# Nanobody mutations at a helical surface of the E9imm peptide

The site on the E9imm peptide from Micromonosporaceae posed a problem of mixed chemistry: aliphatic and aromatic side chains lay among acidic residues and histidines. A binder to such a surface has to cover nonpolar groups without cutting charged ones off from water and leaving them unpaired. All structures and binding outcomes described here were predicted by computation, and none was measured in an assay.

Target sequence: MRTLTPELRQRALALMAELVYTPDEEVDDKVEELERITECPHVVDYLFHHTPHLTDEQALEKALAYEHIALPGA

Starting nanobody (VHH) sequence: QVQLVESGGGLVQPGGSLRLSCAASGFNLRFFLATWVRQAPGKGPEWIADIDYGGKTNRDDSTKGRFTISRDNAKNTLYLQMTSLKPEDTALYYCTAELPEGRPVPGPSEYRGPGTQVTVSS

Co-folded model of the target and the binder:
Amino acid sequence: MRTLTPELRQRALALMAELVYTPDEEVDDKVEELERITECPHVVDYLFHHTPHLTDEQALEKALAYEHIALPGA
Amino acid sequence: QVQLVESGGGLVQPGGSLRLSCAASGFNLRFFLATWVRQAPGKGPEWIADIDYGGKTNRDDSTKGRFTISRDNAKNTLYLQMTSLKPEDTALYYCTAELPEGRPVPGPSEYRGPGTQVTVSS
């Protein structure tokens, strides 16, 4: 499991909290940053498409436990 | 302020088609479970279809594939394409948007538009 600096952890949680209010043309930049901080391509799926639904912190912890960040391409 | 506003209803003859729209403002509909619901006079609400963040759709079997839900993220708008309309489809059609449990929002965790009337009659 990866550990973030306090600054990066705070930034990741802030991005998660603001996504639902972010205009669609700005969403991809925030998702890209969140995926970059966590090194997990599934972090937004964990936030919105997980059963049972996860809190922001639970989704972050799951993303940090992701062992192999796949390159986009499939 | 979060709003959902439906449009596209009206009077159609049996066998006709309509496309309903539900325009969202104040939030990004992409991240919500978005649902079309209808309510005929004297009846309870009836769920028709929903679409989630990943674009996965579910629909009620009672419409037998005549109704198709979709979403255009760039327009922040939900659609319901209705075909082969029947008199029993006459109802007020409205959309709702719900965030996953455990995610805070200002105000209610579910929003509903005022609806658009669909009337199927000769």

Residues were numbered sequentially along each chain, without an antibody numbering scheme. Each candidate was made from the running best, initially the starting nanobody, and compared with it.

(1) F31V in CDR1 was combined with G54L in CDR2. F31 had rested against target L19, V20, V27 and F48, whereas G54 had no consistent partner. Predicted binding was greatly reduced, and the starting design was kept. The candidate could not be placed reliably on the target. Shrinking the ring may have left that hydrophobic patch uncovered, although G54L could also have contributed.

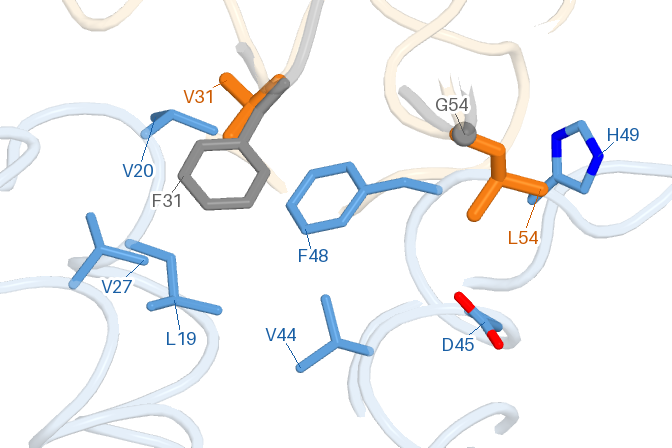
F31V and G54L, laid onto the earlier design's pose, with old side chains in gray, new ones in orange and target residues, including L19, V20, V27 and F48, in blue. In every panel, a dashed line is a polar contact in that particular model; the description keeps to bonds found in a majority of the models.

(2) K56N in CDR2 was paired with P106R in CDR3. K56 had made no lasting contact, and P106 had lain against target Y21. Predicted binding was improved, and this candidate became the running best. R106 kept the packing and added a hydrogen bond from its backbone to Y21, while N56 grazed target H49 and binder Y53 gained contact with that histidine. The new bond plausibly helped, but the two mutations were introduced together.

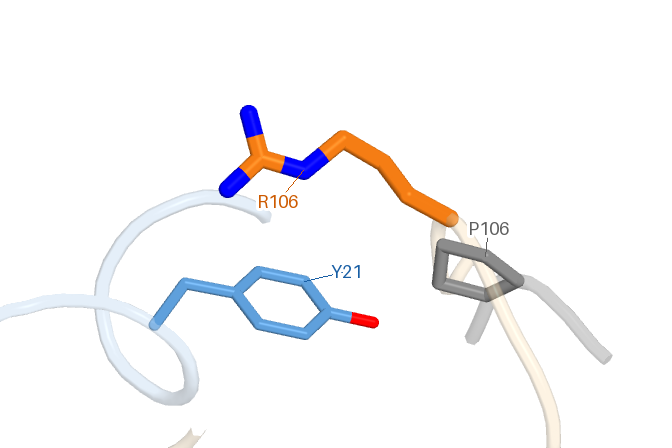
P106R beside target Y21, with the old binder laid onto the new pose.

(3) F31K put lysine in place of the ring that touched target L19, V20, V27 and F48. It was predicted to diminish binding sharply and was discarded. No dependable bound arrangement emerged, probably because a flexible, charged side chain was a poor match for this nonpolar cluster.

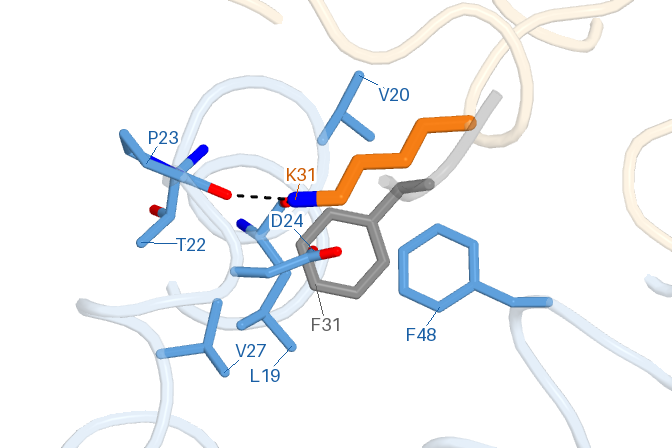
F31K among target residues including L19, V20, V27 and F48.

(4) F27H in CDR1 accompanied V105P in CDR3. F27 had leaned on target Y21, which V105 only brushed. Predicted binding was reduced, so neither mutation was retained. H27 and P105 made much the same contacts as their predecessors, leaving the decline unexplained.

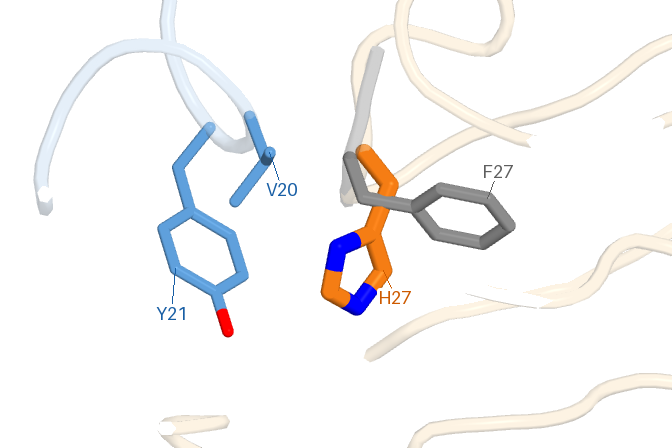
F27H near target V20 and Y21.

(5) P104N replaced a CDR3 proline that sat against target D56. The mutation was predicted to boost binding and was carried forward. N104 formed a backbone hydrogen bond to D56, plausibly because asparagine has the amide NH that proline lacks. Elsewhere, binder R30 gained a salt bridge to target D28, and binder L33 met target H50. Binder Y53 exchanged target H49 for D45, and binder P100 left target H53, so a wider adjustment may also have mattered.

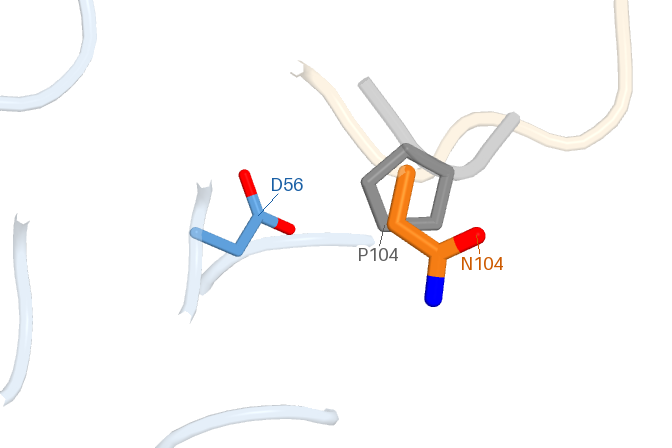
P104N next to target D56.

(6) N28T in CDR1 was made together with R106G. N28 had hydrogen-bonded to the backbone of target V20 and T22, and R106 had engaged target Y21. Predicted binding was greatly reduced, and the running best stood. The complex could not be modelled with confidence. Disturbing hydrogen bonds in two loops may have been responsible, but neither mutation could be singled out.

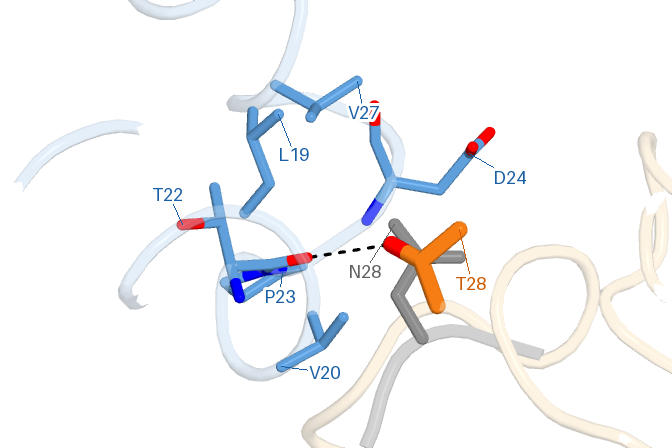
N28T with nearby target residues, including V20, T22 and D24.

(7) L33Y changed the CDR1 leucine that contacted target H50. Predicted binding was improved, making this candidate the running best. Y33 itself had no persistent contact with the target. Binder N28, Y53 and P100 gained packing against target D24, H49 and H53, respectively, while P100 lost target H49 and H50, and binder E101 lost target H53. The benefit was presumably indirect, perhaps arising from how the loops were seated.

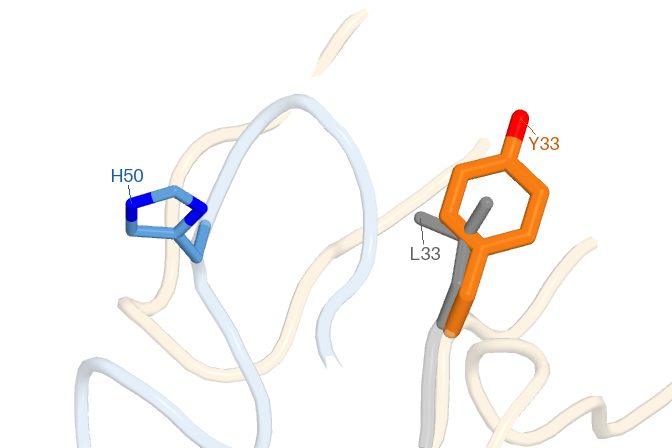
L33Y shown with target H50.

(8) R106P restored proline where arginine had provided packing and a backbone hydrogen bond to target Y21. Predicted binding was strongly reduced, and arginine stayed. P106 still touched Y21 but made no hydrogen bond. Despite some new contacts, the links from binder R30, P100 and G102 to target D28, F48 and D56, respectively, disappeared. This reversal suggested that P106R had contributed to the gain in candidate 2.

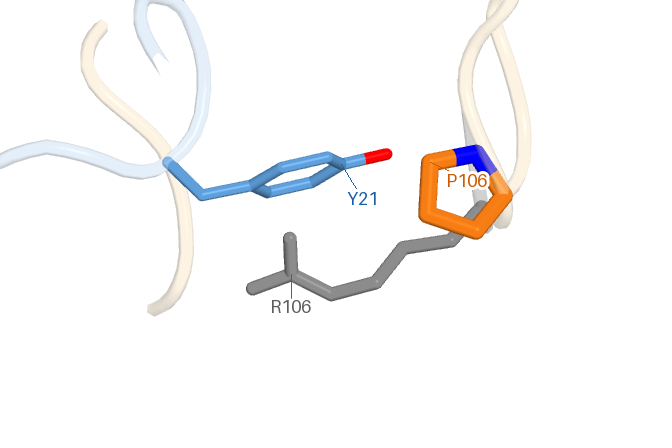
R106P alongside target Y21.

(9) R103Y replaced a CDR3 arginine that formed a salt bridge with target D56, hydrogen-bonded to the backbone of target L47 and L54, and lay across L47 and F48. It was predicted to diminish binding greatly and was not kept. Y103 contacted target V20, L47 and F48 and bonded to the backbone of target M16. The salt bridge was gone, however, as were the hydrogen bonds from binder G102 and N104 to D56. Aromatic packing apparently could not replace this polar network.

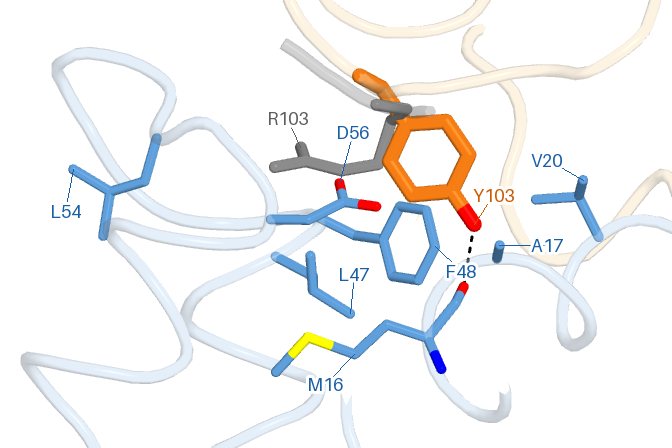
R103Y amid target residues including M16, L47, F48 and D56.

(10) F31I introduced a branched aliphatic side chain where phenylalanine met target L19, V20, V27 and F48. Predicted binding was severely reduced, and F31 was retained. No reliable binding geometry was found. Since isoleucine is also nonpolar, the patch seemed to need the size or flat shape of the ring as well as its hydrophobicity.

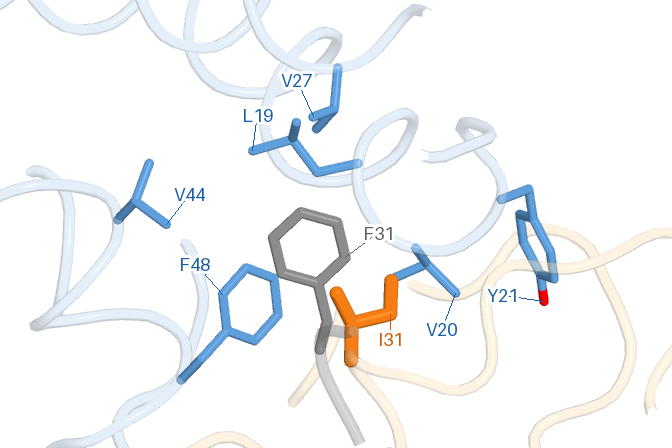
F31I with target L19, V20, Y21, V27, V44 and F48.

(11) Y53R in CDR2 was coupled with N104L. Y53 had covered target V44, F48 and H49, and N104 had both touched and hydrogen-bonded to target D56. The pair was predicted to diminish binding substantially and was dropped. R53 kept only F48, and L104 touched D56 without a hydrogen bond. Binder G102 and R103 also lost bonds to target D56 and L47, respectively. Either thinner packing or the weakened polar network could have accounted for the result.

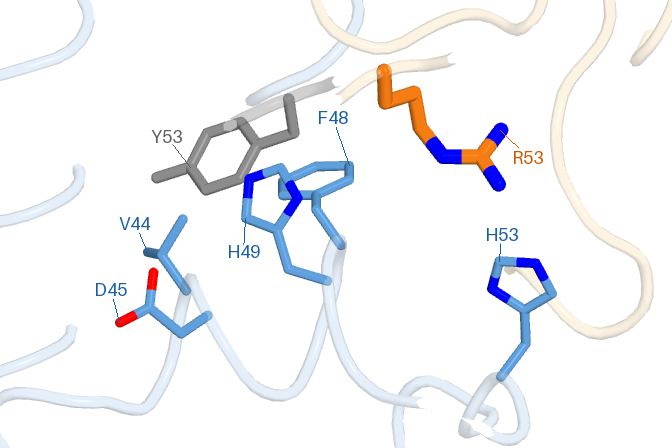
Y53R facing target V44, D45, F48, H49 and H53.

(12) R106Q substituted a neutral amide for the arginine held against target Y21. Predicted binding was reduced, and the running best was kept. Q106 made only glancing contact with Y21, without the backbone hydrogen bond. Binder V105 moved against Y21, but binder G102 lost its bond to target D56 and binder R103 lost target F48, suggesting a shift in CDR3.

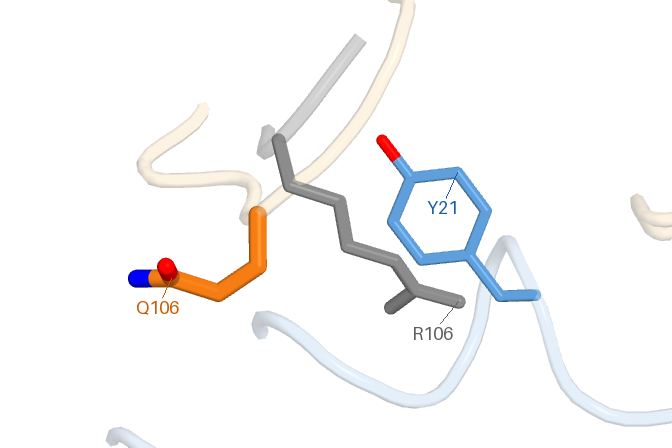
R106Q near target Y21.

(13) F32W in CDR1 was joined by E101D in CDR3. F32 had contacted target V20, while E101 only skimmed target H53 and L54. Predicted binding was reduced, and both mutations were set aside. W32 kept the packing and added a hydrogen bond to the V20 backbone, whereas D101 had no stable partner. Losses elsewhere, including the salt bridge from binder R30 to target D28, may have outweighed the new bond.

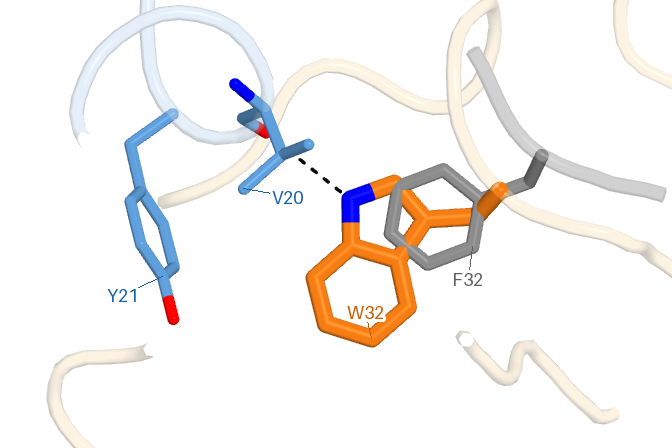
F32W beside target V20 and Y21.

(14) R106V placed a short, branched residue where arginine engaged target Y21. It was predicted to diminish binding greatly and was not adopted. V106 touched Y21 without the backbone hydrogen bond, although binder P108 gained one to that tyrosine. Binder R30, P100 and G102 lost the same contacts as with proline, implying that position 106 influenced the fit well beyond its immediate partner.

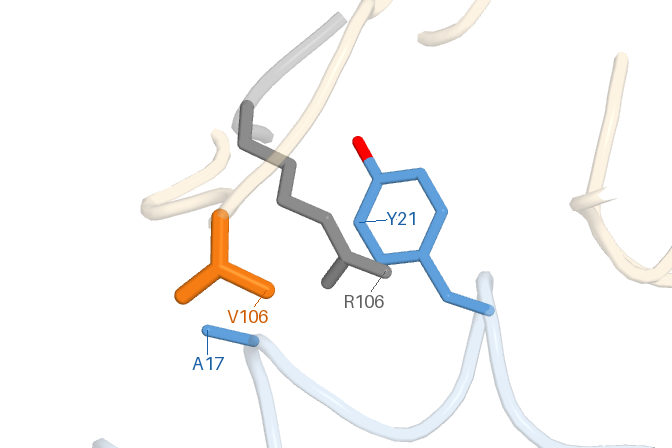
R106V with target A17 and Y21.

(15) R103F exchanged the arginine that linked target L47, F48, L54 and D56 for a nonpolar ring. Predicted binding was sharply reduced, so R103 remained. F103 nestled against target V20, L47 and F48 but made no salt bridge or hydrogen bonds, and binder G102 lost its bond to D56. Together with R103Y, this pointed to a need for the charge and hydrogen-bond donors of arginine.

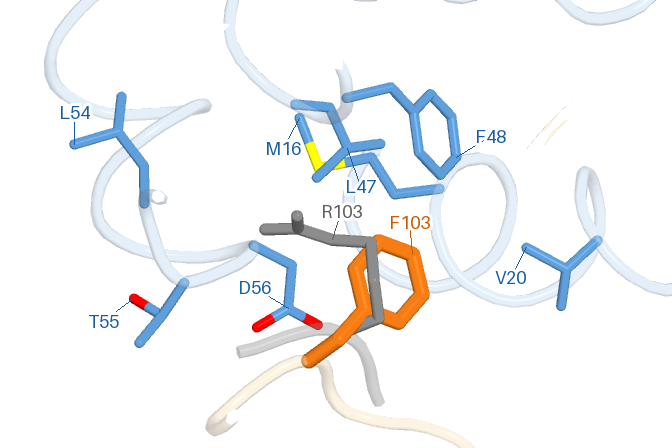
R103F among target residues including V20, L47, F48 and D56.

(16) F31L was combined with L99M in CDR3. F31 had occupied the patch of target L19, V20, V27 and F48, with L99 sharing V20 and F48. Predicted binding was greatly reduced, and neither mutation was carried forward. The position of the nanobody on the target was uncertain. Loss of the ring was a likely cause, given the other F31 variants, but an effect of L99M could not be excluded.

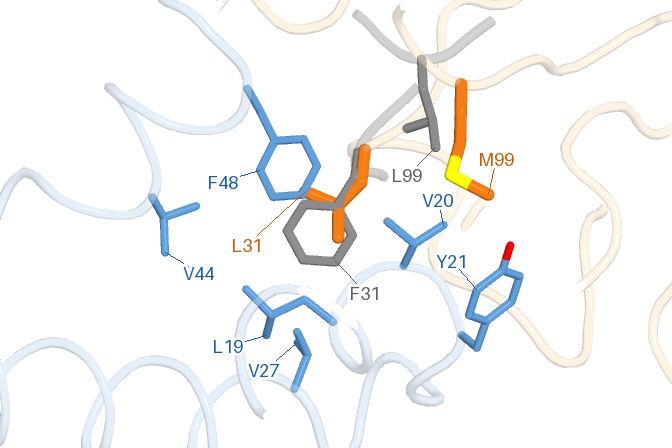
F31L and L99M with target residues including L19, V20, V27 and F48.

(17) P100Y and R106M both altered CDR3. P100 had rested on target F48 and H53, and R106 on target Y21. The combination was predicted to diminish binding and was discarded. Y100 retained only H53, and M106 contacted target A17, leaving Y21 to binder V105 and P108. Binder R30 and G102 lost their polar links to target D28 and D56. Similar losses had followed other R106 substitutions, so they could not be assigned to P100Y.

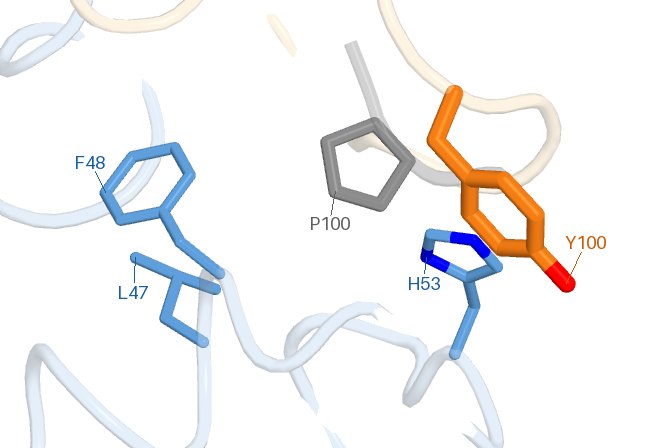
P100Y near target L47, F48 and H53.

(18) F27Y added a hydroxyl to a CDR1 ring that by then only grazed target V20. Predicted binding was reduced, and F27 was kept. Y27 remained at the margin of V20, yet binder G102 and N104 lost hydrogen bonds to target D56, as did binder G107 to target Y21. The local contacts did not explain these changes in another loop.

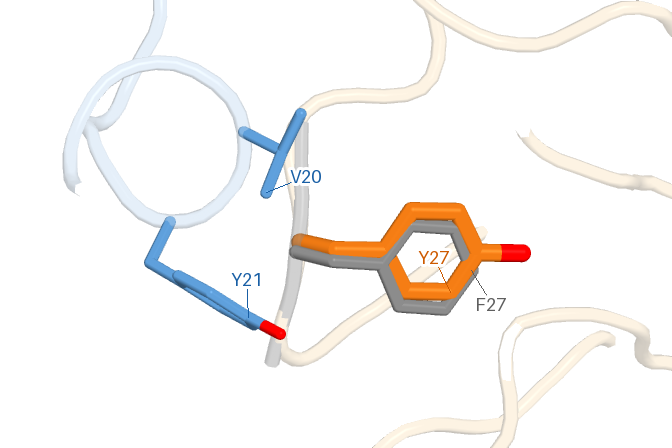
F27Y next to target V20 and Y21.

The best design overall was candidate 7, which carried L33Y, K56N, P104N and P106R. Its predicted binding was greatly improved over that of the starting nanobody, and its interface was modelled with confidence.

Final nanobody sequence: QVQLVESGGGLVQPGGSLRLSCAASGFNLRFFYATWVRQAPGKGPEWIADIDYGGNTNRDDSTKGRFTISRDNAKNTLYLQMTSLKPEDTALYYCTAELPEGRNVRGPSEYRGPGTQVTVSS

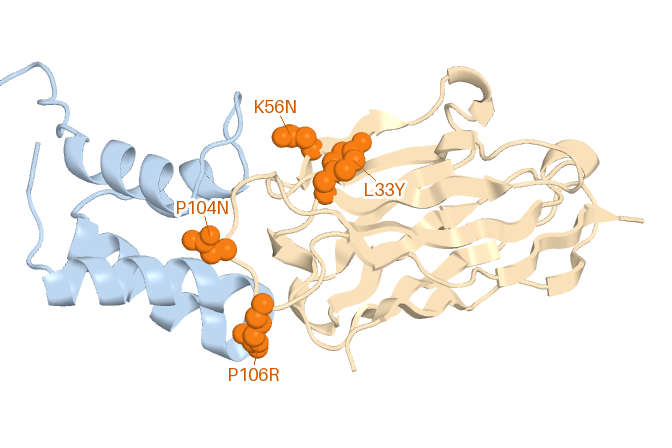
The whole final complex, with the target in pale blue, the binder in pale orange and side chains that differ from the start as orange spheres.

The predictions favored a binder with a hydrophobic center and specific polar contacts around it. Phenylalanine at binder position 31 covered target L19, V20, V27 and F48, while binder F32, Y53, L99 and P100 extended the packing. Arginine at 103 paired with target D56 and nearby backbone, supported by hydrogen bonds from binder G102 and N104. Arginine was also preferred at 106, where it and binder G107 bonded through their backbones to target Y21. In CDR1, N28 bonded to the target backbone, R30 paired with target D24 and D28, and tyrosine was favored at 33 despite lacking a steady contact.

The predictions argued against aliphatic or charged replacements like those tried at 31, aromatic rings at 103, and proline at 104. At 106, proline and valine were especially costly, and glutamine less so. Even a conservative change at peripheral position 27 was disfavored. Across the candidates, predicted binding was best when the central ring stayed in place and the acidic residues around it kept their polar partners.